# Shaping an antibody against the Yme2 RRM domain

The target is the RRM domain of mitochondrial escape protein 2 (Yme2) from *Candida glabrata*. Its site spans a helix and the neighbouring loops and strands.

Target: TTVIIKCQGPPLTEEEIYSLFRRYGTIIDIFPPNDTNKHFRVKYRSYRGAICAKNCVSGIEIHNTVLHLQYENV

Starting antibody Fv: VH: EVQLVESGGGLVQPGGSLRLSCATSGYTGSLFEPHWVRQAPGKGLEWVASIEHLFLETNYNQRFKGRFTISLDKSKRTAYLQMNSLRAEDTAVYYCASERRYYLAYWGQGTLVTVSS VL: DIQMTQSPSSLSASVGDRVTITCRASQSVEWDGEDLLHWYQQKPGKAPKVLISYASTLQSGVPSRFSGSGSGTDFTLTISSLQPEDFATYYCQHERDHIFTFGQGTKVEIK

Computed backbone of the complex, before any changes:
């Protein structure tokens, strides 16, 4: 189960993403932005982790960056 | 591949201080989530401290009772361990390690600290 | 704090032997559907390296003779046919609330 993390403002680093999102569930992988996928994606072990992350973090401002979270494809 | 290089070890008298450094070289997409782990001669691994990137919050093994302070320079991707009031039992190889998803995936070669009169 | 106890503390074995090392946690190591229990190998004069993560997942490049099993509080590292390069000290490790704890280690020596 993967969550897409869109940064409005200065982007967070991969380490900052890990530090924040590790609290909501077991992280399987973090995929940094690239030419095809412009946003961080965090893959959780369980749907519960992804749901908790979205519910707790979407819309929150951290370090002058507003985070918008979506579930990736289903 | 990330390589971790510790420095700052050496011989120090009891009651003295040392500052260890852990520098990174190279980048292959690996996280730098620094930890310090020590190993006294002939003994097992003992976790010392860690620091996280978002708020620079620190975590410590309670055995050290505030004598050791971990810090991070995010721009240099360099972690430090300030060790004060050193005792003979602090003699150990000090490893820098980097966490990946709840385990220590990358390790440096270690730097020896000897506390002796 | 959670305590991690390994047994035996040391053992002697011959090439080809099956070796079993246990790690017992004072509390369950499960979180979010994963057993957060990891195994490391350390050869003399070298830094440790991770062999197995999450109780049973072999790290890339680790020979298939290594396996991990267990859940909750009791875990086992098994080497099915010991090779000369496997003589080392093995550690289990758990993390809870950002606090890392290692077992005391198991030294595997050549008989």
């Amino acid at each position: 189960t993967t969550v897409i993390i869109k940064c409005q403002g200065p982007p967070l680093t991969e380490e900052e993403i890990y530090s924040l999102f590790r609290r909501y569930g077991t992280i399987i992988d973090i995929f940094p932005p690239n030419d095809t996928n412009k946003h961080f994606r965090v893959k959780y072990r369980s749907y519960r982790g992804a749901i908790c992350a979205k519910n707790c973090v979407s819309g929150i401002e951290i370090h002058n960056t507003v985070l918008h979270l979506q579930y990736e494809n289903v | 591949e990330v390589q971790l290089v510790e420095s700052g070890g050496g011989l120090v008298q009891p009651g003295g201080s040392l500052r260890l450094s852990c520098a990174t070289s190279g980048y292959t997409g690996s996280l730098f989530e620094p930890h310090w782990v020590r190993q006294a001669p002939g003994k097992g691994l003992e976790w010392v401290a860690s620091i996280e990137h978002l708020f620079l919050e620190t975590n410590y093994n309670q055995r050290f009772k505030g004598r050791f302070t971990i810090s991070l320079d995010k721009s240099k991707r360099t972690a430090y361990l300030q060790m004060n009031s050193l005792r003979a039992e602090d003699t150990a190889v000090y490893y820098c390690a980097s966490e990946r998803r709840y385990y220590l995936a990358y390790w440096g070669q270690g730097t020896l600290v000897t506390v002796s009169s | 704090d959670i305590q991690m106890t390994q047994s035996p503390s040391s053992l002697s074995a011959s090439v080809g032997d099956r070796v079993t090392i246990t790690c017992r946690a004072s509390q369950s190591v499960e979180w979010d559907g994963e057993d957060l229990l990891h195994w490391y190998q350390q050869k003399p004069g070298k830094a440790p390296k991770v062999l197995i993560s999450y109780a049973s997942t072999l790290q890339s490049g680790v020979p298939s003779r290594f396996s991990g099993s267990g859940s909750g509080t009791d875990f086992t590292l098994t080497i099915s046919s010991l090779q000369p390069e496997d003589f080392a000290t093995y550690y289990c490790q758990h993390e809870r609330d950002h606090i890392f704890t290692f077992g005391q280690g198991t030294k595997v020596e050549i008989k």

Every structure and binding outcome here is a computer prediction, not a laboratory measurement. Antibody residues carry H: (heavy) or L: (light), target residues have no prefix, and numbering is sequential along each chain. Each candidate is built on, and compared with, the parent: the best design so far.

## CDR-H2 and the light-chain loops

H:Leu54 rests against Glu16, Leu20 and Ile62, while L:Trp31 covers Arg23, Gly25 and Thr26. Does combining H:L54I with L:W31N tighten predicted binding? No, it is far weaker, with no reliable placement on the target. Altered branching or the lost ring could spoil the packing, but their effects cannot be separated.

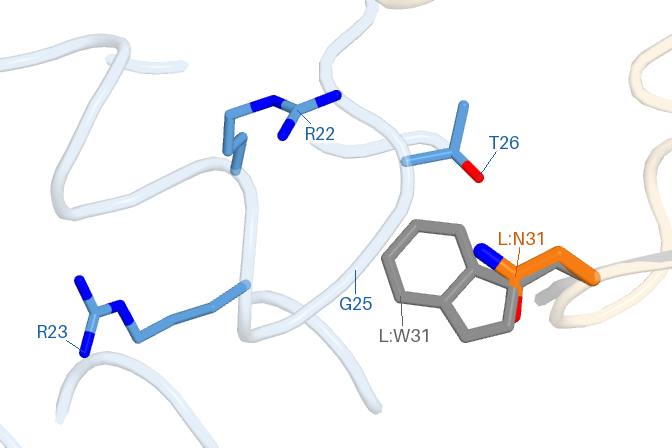
L:W31N overlaid on the parent's pose near Arg23, Gly25 and Thr26, with the old side chain gray, the new one orange and the target blue. The close-ups each come from a single predicted structure, whose polar contacts are dashed; the text follows the consensus of the predictions, so the two can differ.

H:His53 lies against Glu15 and Glu16, and L:His98 hydrogen-bonds to Arg22. Is the modelled effect of H:H53D plus L:H98W positive, negative or null? Strongly negative, and the binding position becomes uncertain. Aspartate may be repelled by the glutamates, and tryptophan may crowd Arg22.

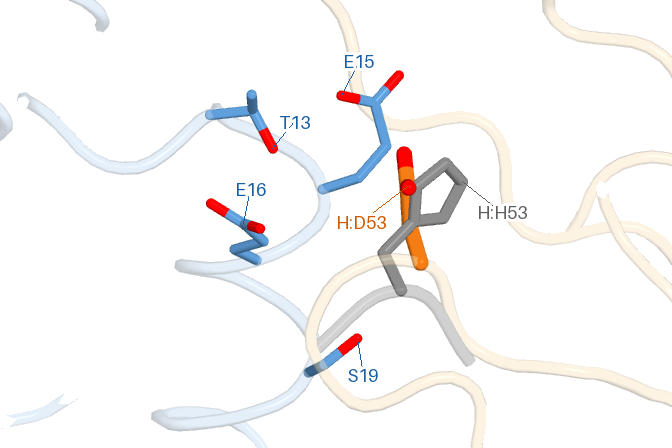
H:H53D overlaid on the parent's pose near Glu15, Glu16 and Ser19.

L:Tyr54 only grazes Thr26 and Ile27. Would you agree that L:Y54R makes a better binder? The prediction disagrees: it is about equal. The arginine brushes Ile28 and H:Arg101 gains contact with Asp29, but this position seems too peripheral to matter.

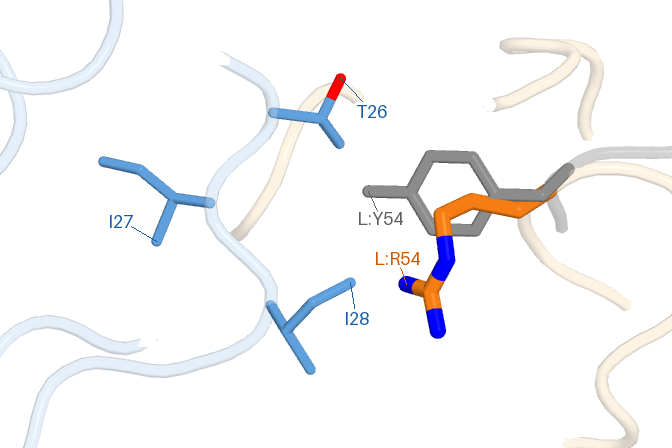
L:Y54R beside Thr26, Ile27 and Ile28.

L:Gly33 sits just within reach of Arg45. How does L:G33N compare in predicted affinity? It closely matches the parent. Asparagine also only skims Arg45, so the starting design stays.

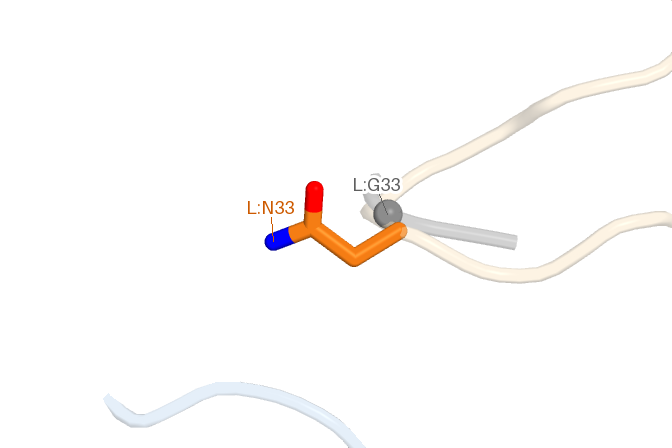
L:G33N, with no target residue near enough to draw.

## CDR-H3 and the surface around Arg22

H:Arg100 has a glancing contact with Asp29, and L:Trp31 spans Arg23, Gly25 and Thr26. Is H:R100F with L:W31F predicted to bind more tightly? Yes, much more tightly, and this becomes the parent. L:Phe31 gives up Arg23 but keeps the other packing and its backbone hydrogen bond to Thr26. H:Phe100 has no lasting target contact, while H:Arg101 moves from Ile28 to Ile30. A smaller ring may fit better, or CDR-H3 may settle differently; neither substitution is tested alone.

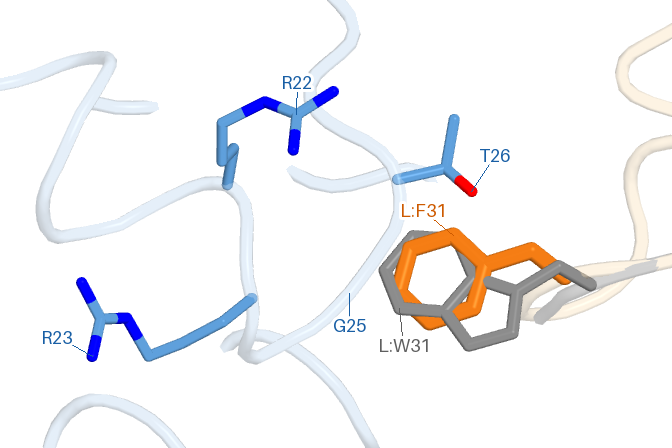
L:W31F beside Arg22, Arg23, Gly25 and Thr26.

H:Ser30 brushes Glu15, whereas H:Glu99 packs against and hydrogen-bonds to Tyr18 and forms a salt bridge with Arg22. What do H:S30N and H:E99G together do to computed affinity? They lower it sharply, leaving no dependable pose. Glycine cannot replace the glutamate's side-chain interactions, a likely cause, though the asparagine may contribute.

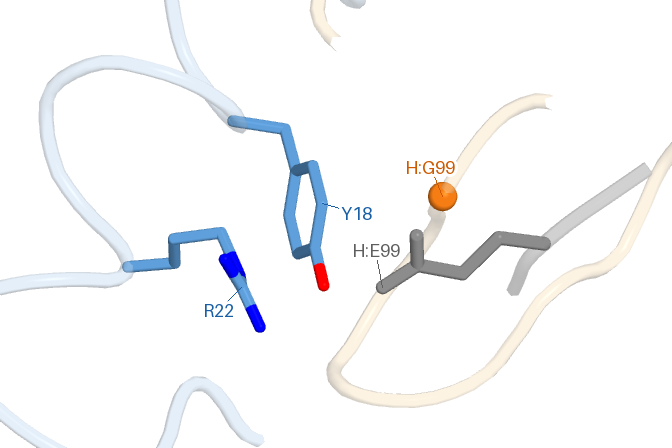
H:E99G with Tyr18 and Arg22.

H:Thr58 makes no consistent target contact, and L:His98 leans on and hydrogen-bonds to Arg22. Does the claim that H:T58A with L:H98E binds better hold up? In the model it does, and both carry forward. L:Glu98 forms a salt bridge with Arg22, joining H:Glu99 and L:Glu95, while H:Ala58 stays out of contact. Charge pairing is the plausible explanation, although it is not isolated.

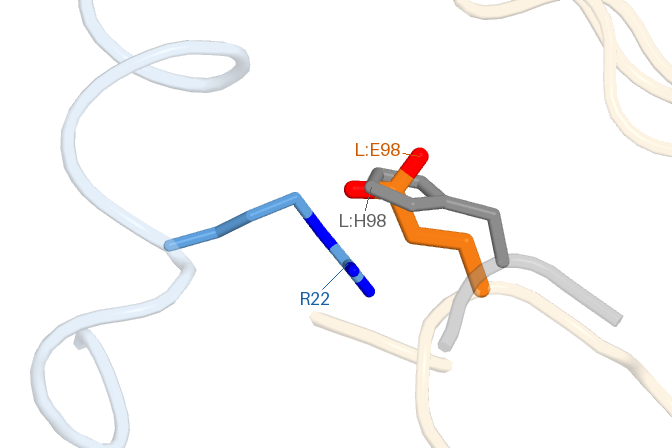
L:H98E beside Arg22.

## CDR-H1 and H:Tyr102

H:Ser30 still meets Glu15 only lightly. How does H:S30A measure up in predicted affinity? It is about level, and the parent stays. Alanine keeps the faint contact, suggesting the hydroxyl adds little.

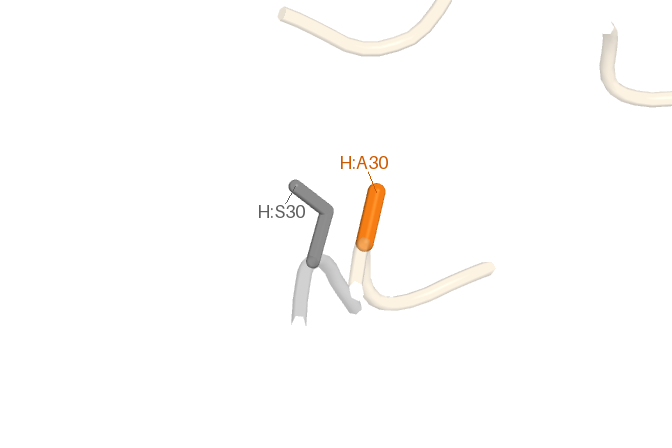
H:S30A, with no target residue in drawing range.

H:Leu31 packs against Glu14 and Glu15. H:Tyr102 rests on Arg22 and Thr26, hydrogen-bonds to the backbones of Arg22, Gly25 and Ile27, and binds Tyr18 through its own backbone. Does H:L31F with H:Y102R strengthen modelled binding? No, it is far weaker, and no convincing pose emerges. Losing tyrosine's ring and hydroxyl seems costly, though the bulkier phenylalanine could also interfere.

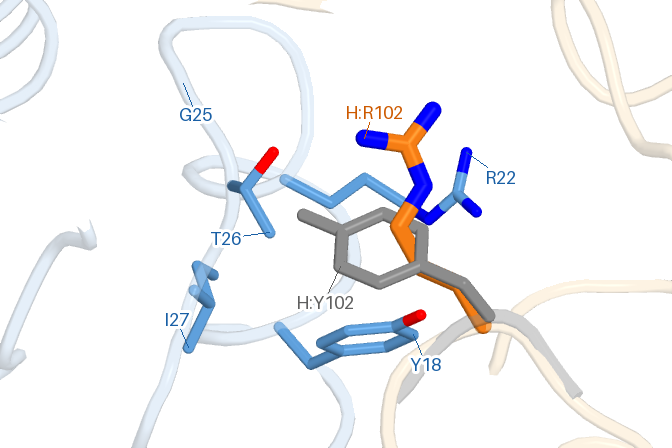
H:Y102R overlaid on the parent's pose among Tyr18, Arg22, Gly25, Thr26 and Ile27.

The next candidate pairs H:S30A, at the fringe near Glu15, with H:Y102R, replacing that same tyrosine. Is the predicted effect positive, negative or null? Strongly negative. H:Arg102 presses against the like-charged Arg22 and loses the tyrosine's hydrogen bonds. The pose shifts, with CDR-H1 trading contacts at Glu14 and Glu15 for others at Glu16 and Ser19. Since H:S30A alone is neutral, the arginine is probably responsible.

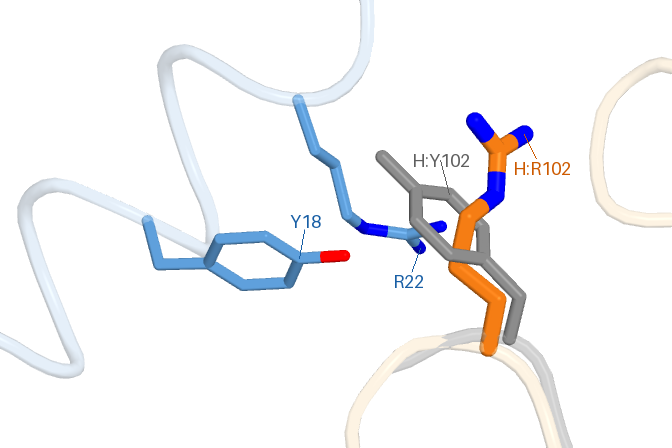
H:Y102R near Tyr18 and Arg22, with the parent overlaid on the new pose.

H:Glu33 lies against Glu15 and Tyr18. Is it fair to call H:E33T a better binder? Yes, it is predicted to bind better, and it becomes the parent. Threonine hardly reaches Glu15, so less contact accompanies an improvement. Removing a negative charge beside Glu15 probably relieves repulsion.

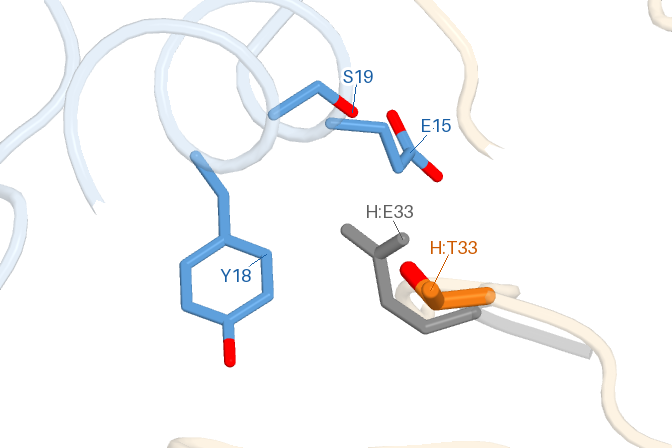
H:E33T near Glu15, Tyr18 and Ser19.

## The Thr26 loop and the helix

L:Asp32 nestles against Gly25 and Thr26, hydrogen-bonding to Ser46 and the Thr26 backbone. Where does L:D32E stand in predicted affinity? Far below the parent. Glutamate keeps those bonds and adds another to Thr26, but no longer packs against it. Several heavy-chain residues gain contact with Tyr18, while H:Tyr102 loses its bonds to Tyr18 and Gly25 and its packing on Thr26. The longer side chain may disturb the fit around that tyrosine.

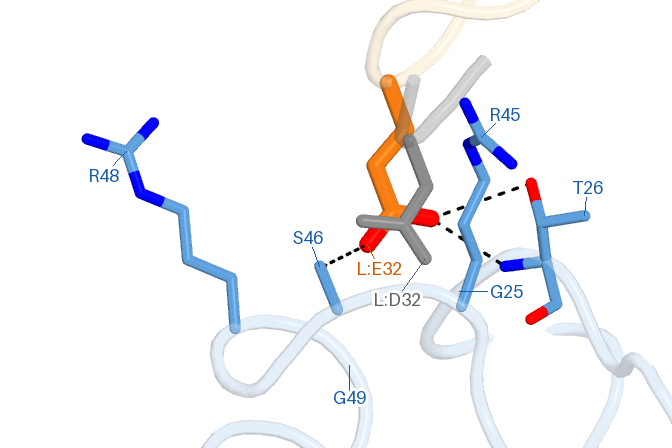
L:D32E near Gly25, Thr26, Arg45 and Ser46.

H:Leu54 contacts Glu16, Leu20 and Ile62, and L:Asp32 links Thr26 and Ser46. Is H:L54V with L:D32T expected to bind more tightly? No, far less tightly, and its placement is unresolved. Valine may lack leucine's reach, and threonine lacks aspartate's carboxylate; either could explain it.

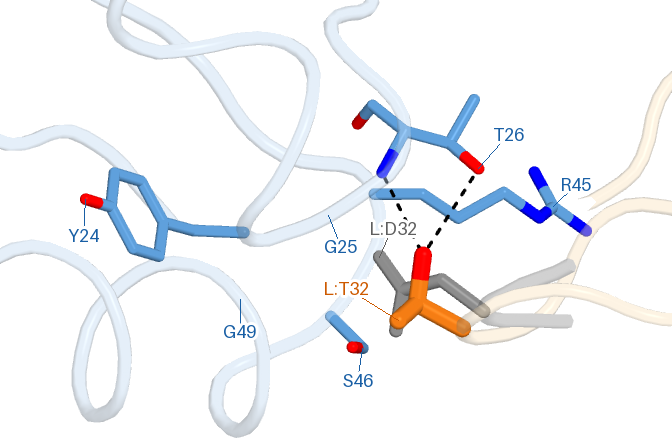
L:D32T near Gly25, Thr26, Arg45 and Ser46.

In this parent, H:Tyr102 packs on Ile27 as well as Arg22 and Thr26, and H:Ser30 skims Glu15. What is the computed effect of H:S30A plus H:Y102R here? Strongly negative, with no trustworthy pose. Lost hydrogen bonds and repulsion from Arg22 again seem likely.

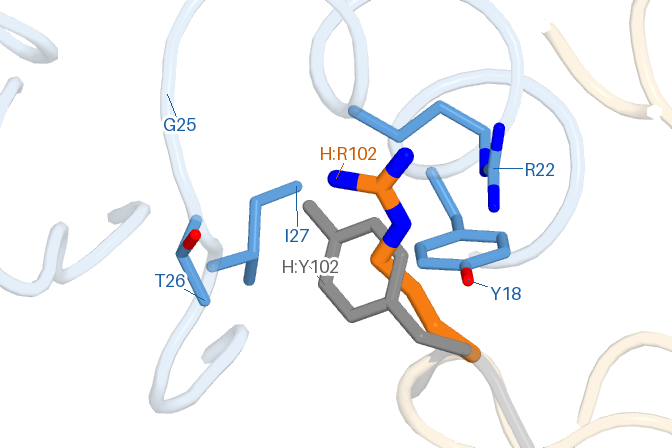
H:Y102R overlaid on the parent's pose near Arg22, Thr26 and Ile27.

Would you agree that H:S30A alone, replacing the serine that grazes Glu15, improves this parent? The prediction says it is about equal. The marginal contact persists, again pointing to H:Y102R as the cause of the previous drop.

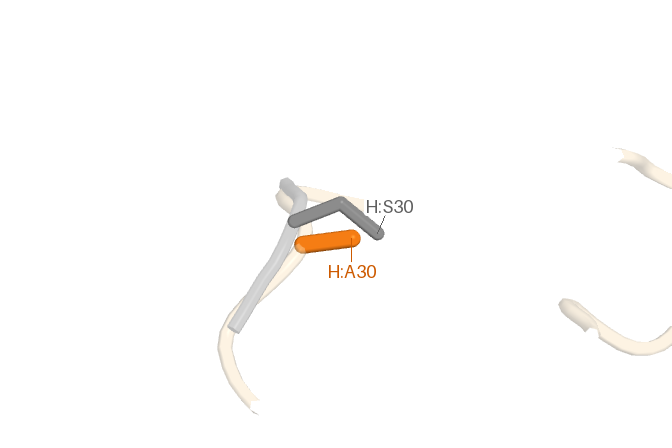
H:S30A, with no target residue close enough to show.

## What the target wants

The best design carries H:E33T, H:T58A, H:R100F, L:W31F and L:H98E. It is predicted to bind far better than the start, with a confidently modelled interface.

Its sequence: VH: EVQLVESGGGLVQPGGSLRLSCATSGYTGSLFTPHWVRQAPGKGLEWVASIEHLFLEANYNQRFKGRFTISLDKSKRTAYLQMNSLRAEDTAVYYCASEFRYYLAYWGQGTLVTVSS VL: DIQMTQSPSSLSASVGDRVTITCRASQSVEFDGEDLLHWYQQKPGKAPKVLISYASTLQSGVPSRFSGSGSGTDFTLTISSLQPEDFATYYCQHERDEIFTFGQGTKVEIK

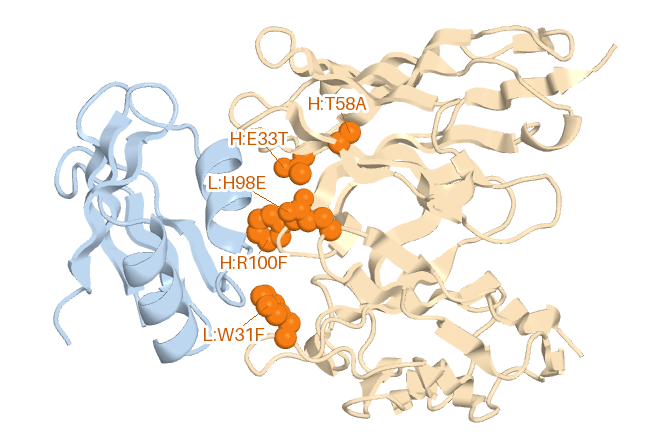
The whole final complex, with the target pale blue, the antibody pale orange and substituted side chains as orange spheres.

The predictions favor matching local charge. Arg22 takes acids at H:99, L:95 and L:98, and Arg45 pairs with L:Glu34. Glu15 and Glu16 pair with framework residues H:Arg77 and H:Lys74, while nearby H:33 does better with a small, neutral side chain.

They also favor precise shapes: tyrosine at H:102 to bond with the target's backbone, and a short aspartate at L:32 beside Thr26 and Ser46. With less certainty, because the substitutions come in pairs, they support phenylalanine at L:31 over Gly25 and Thr26, and leucine at H:54 against Leu20 and Ile62.

Avoid positive charge against Arg22, acids beside Glu15, and lengthening L:Asp32. The substitutions tested alone at the peripheral H:30, L:33 and L:54 make little predicted difference.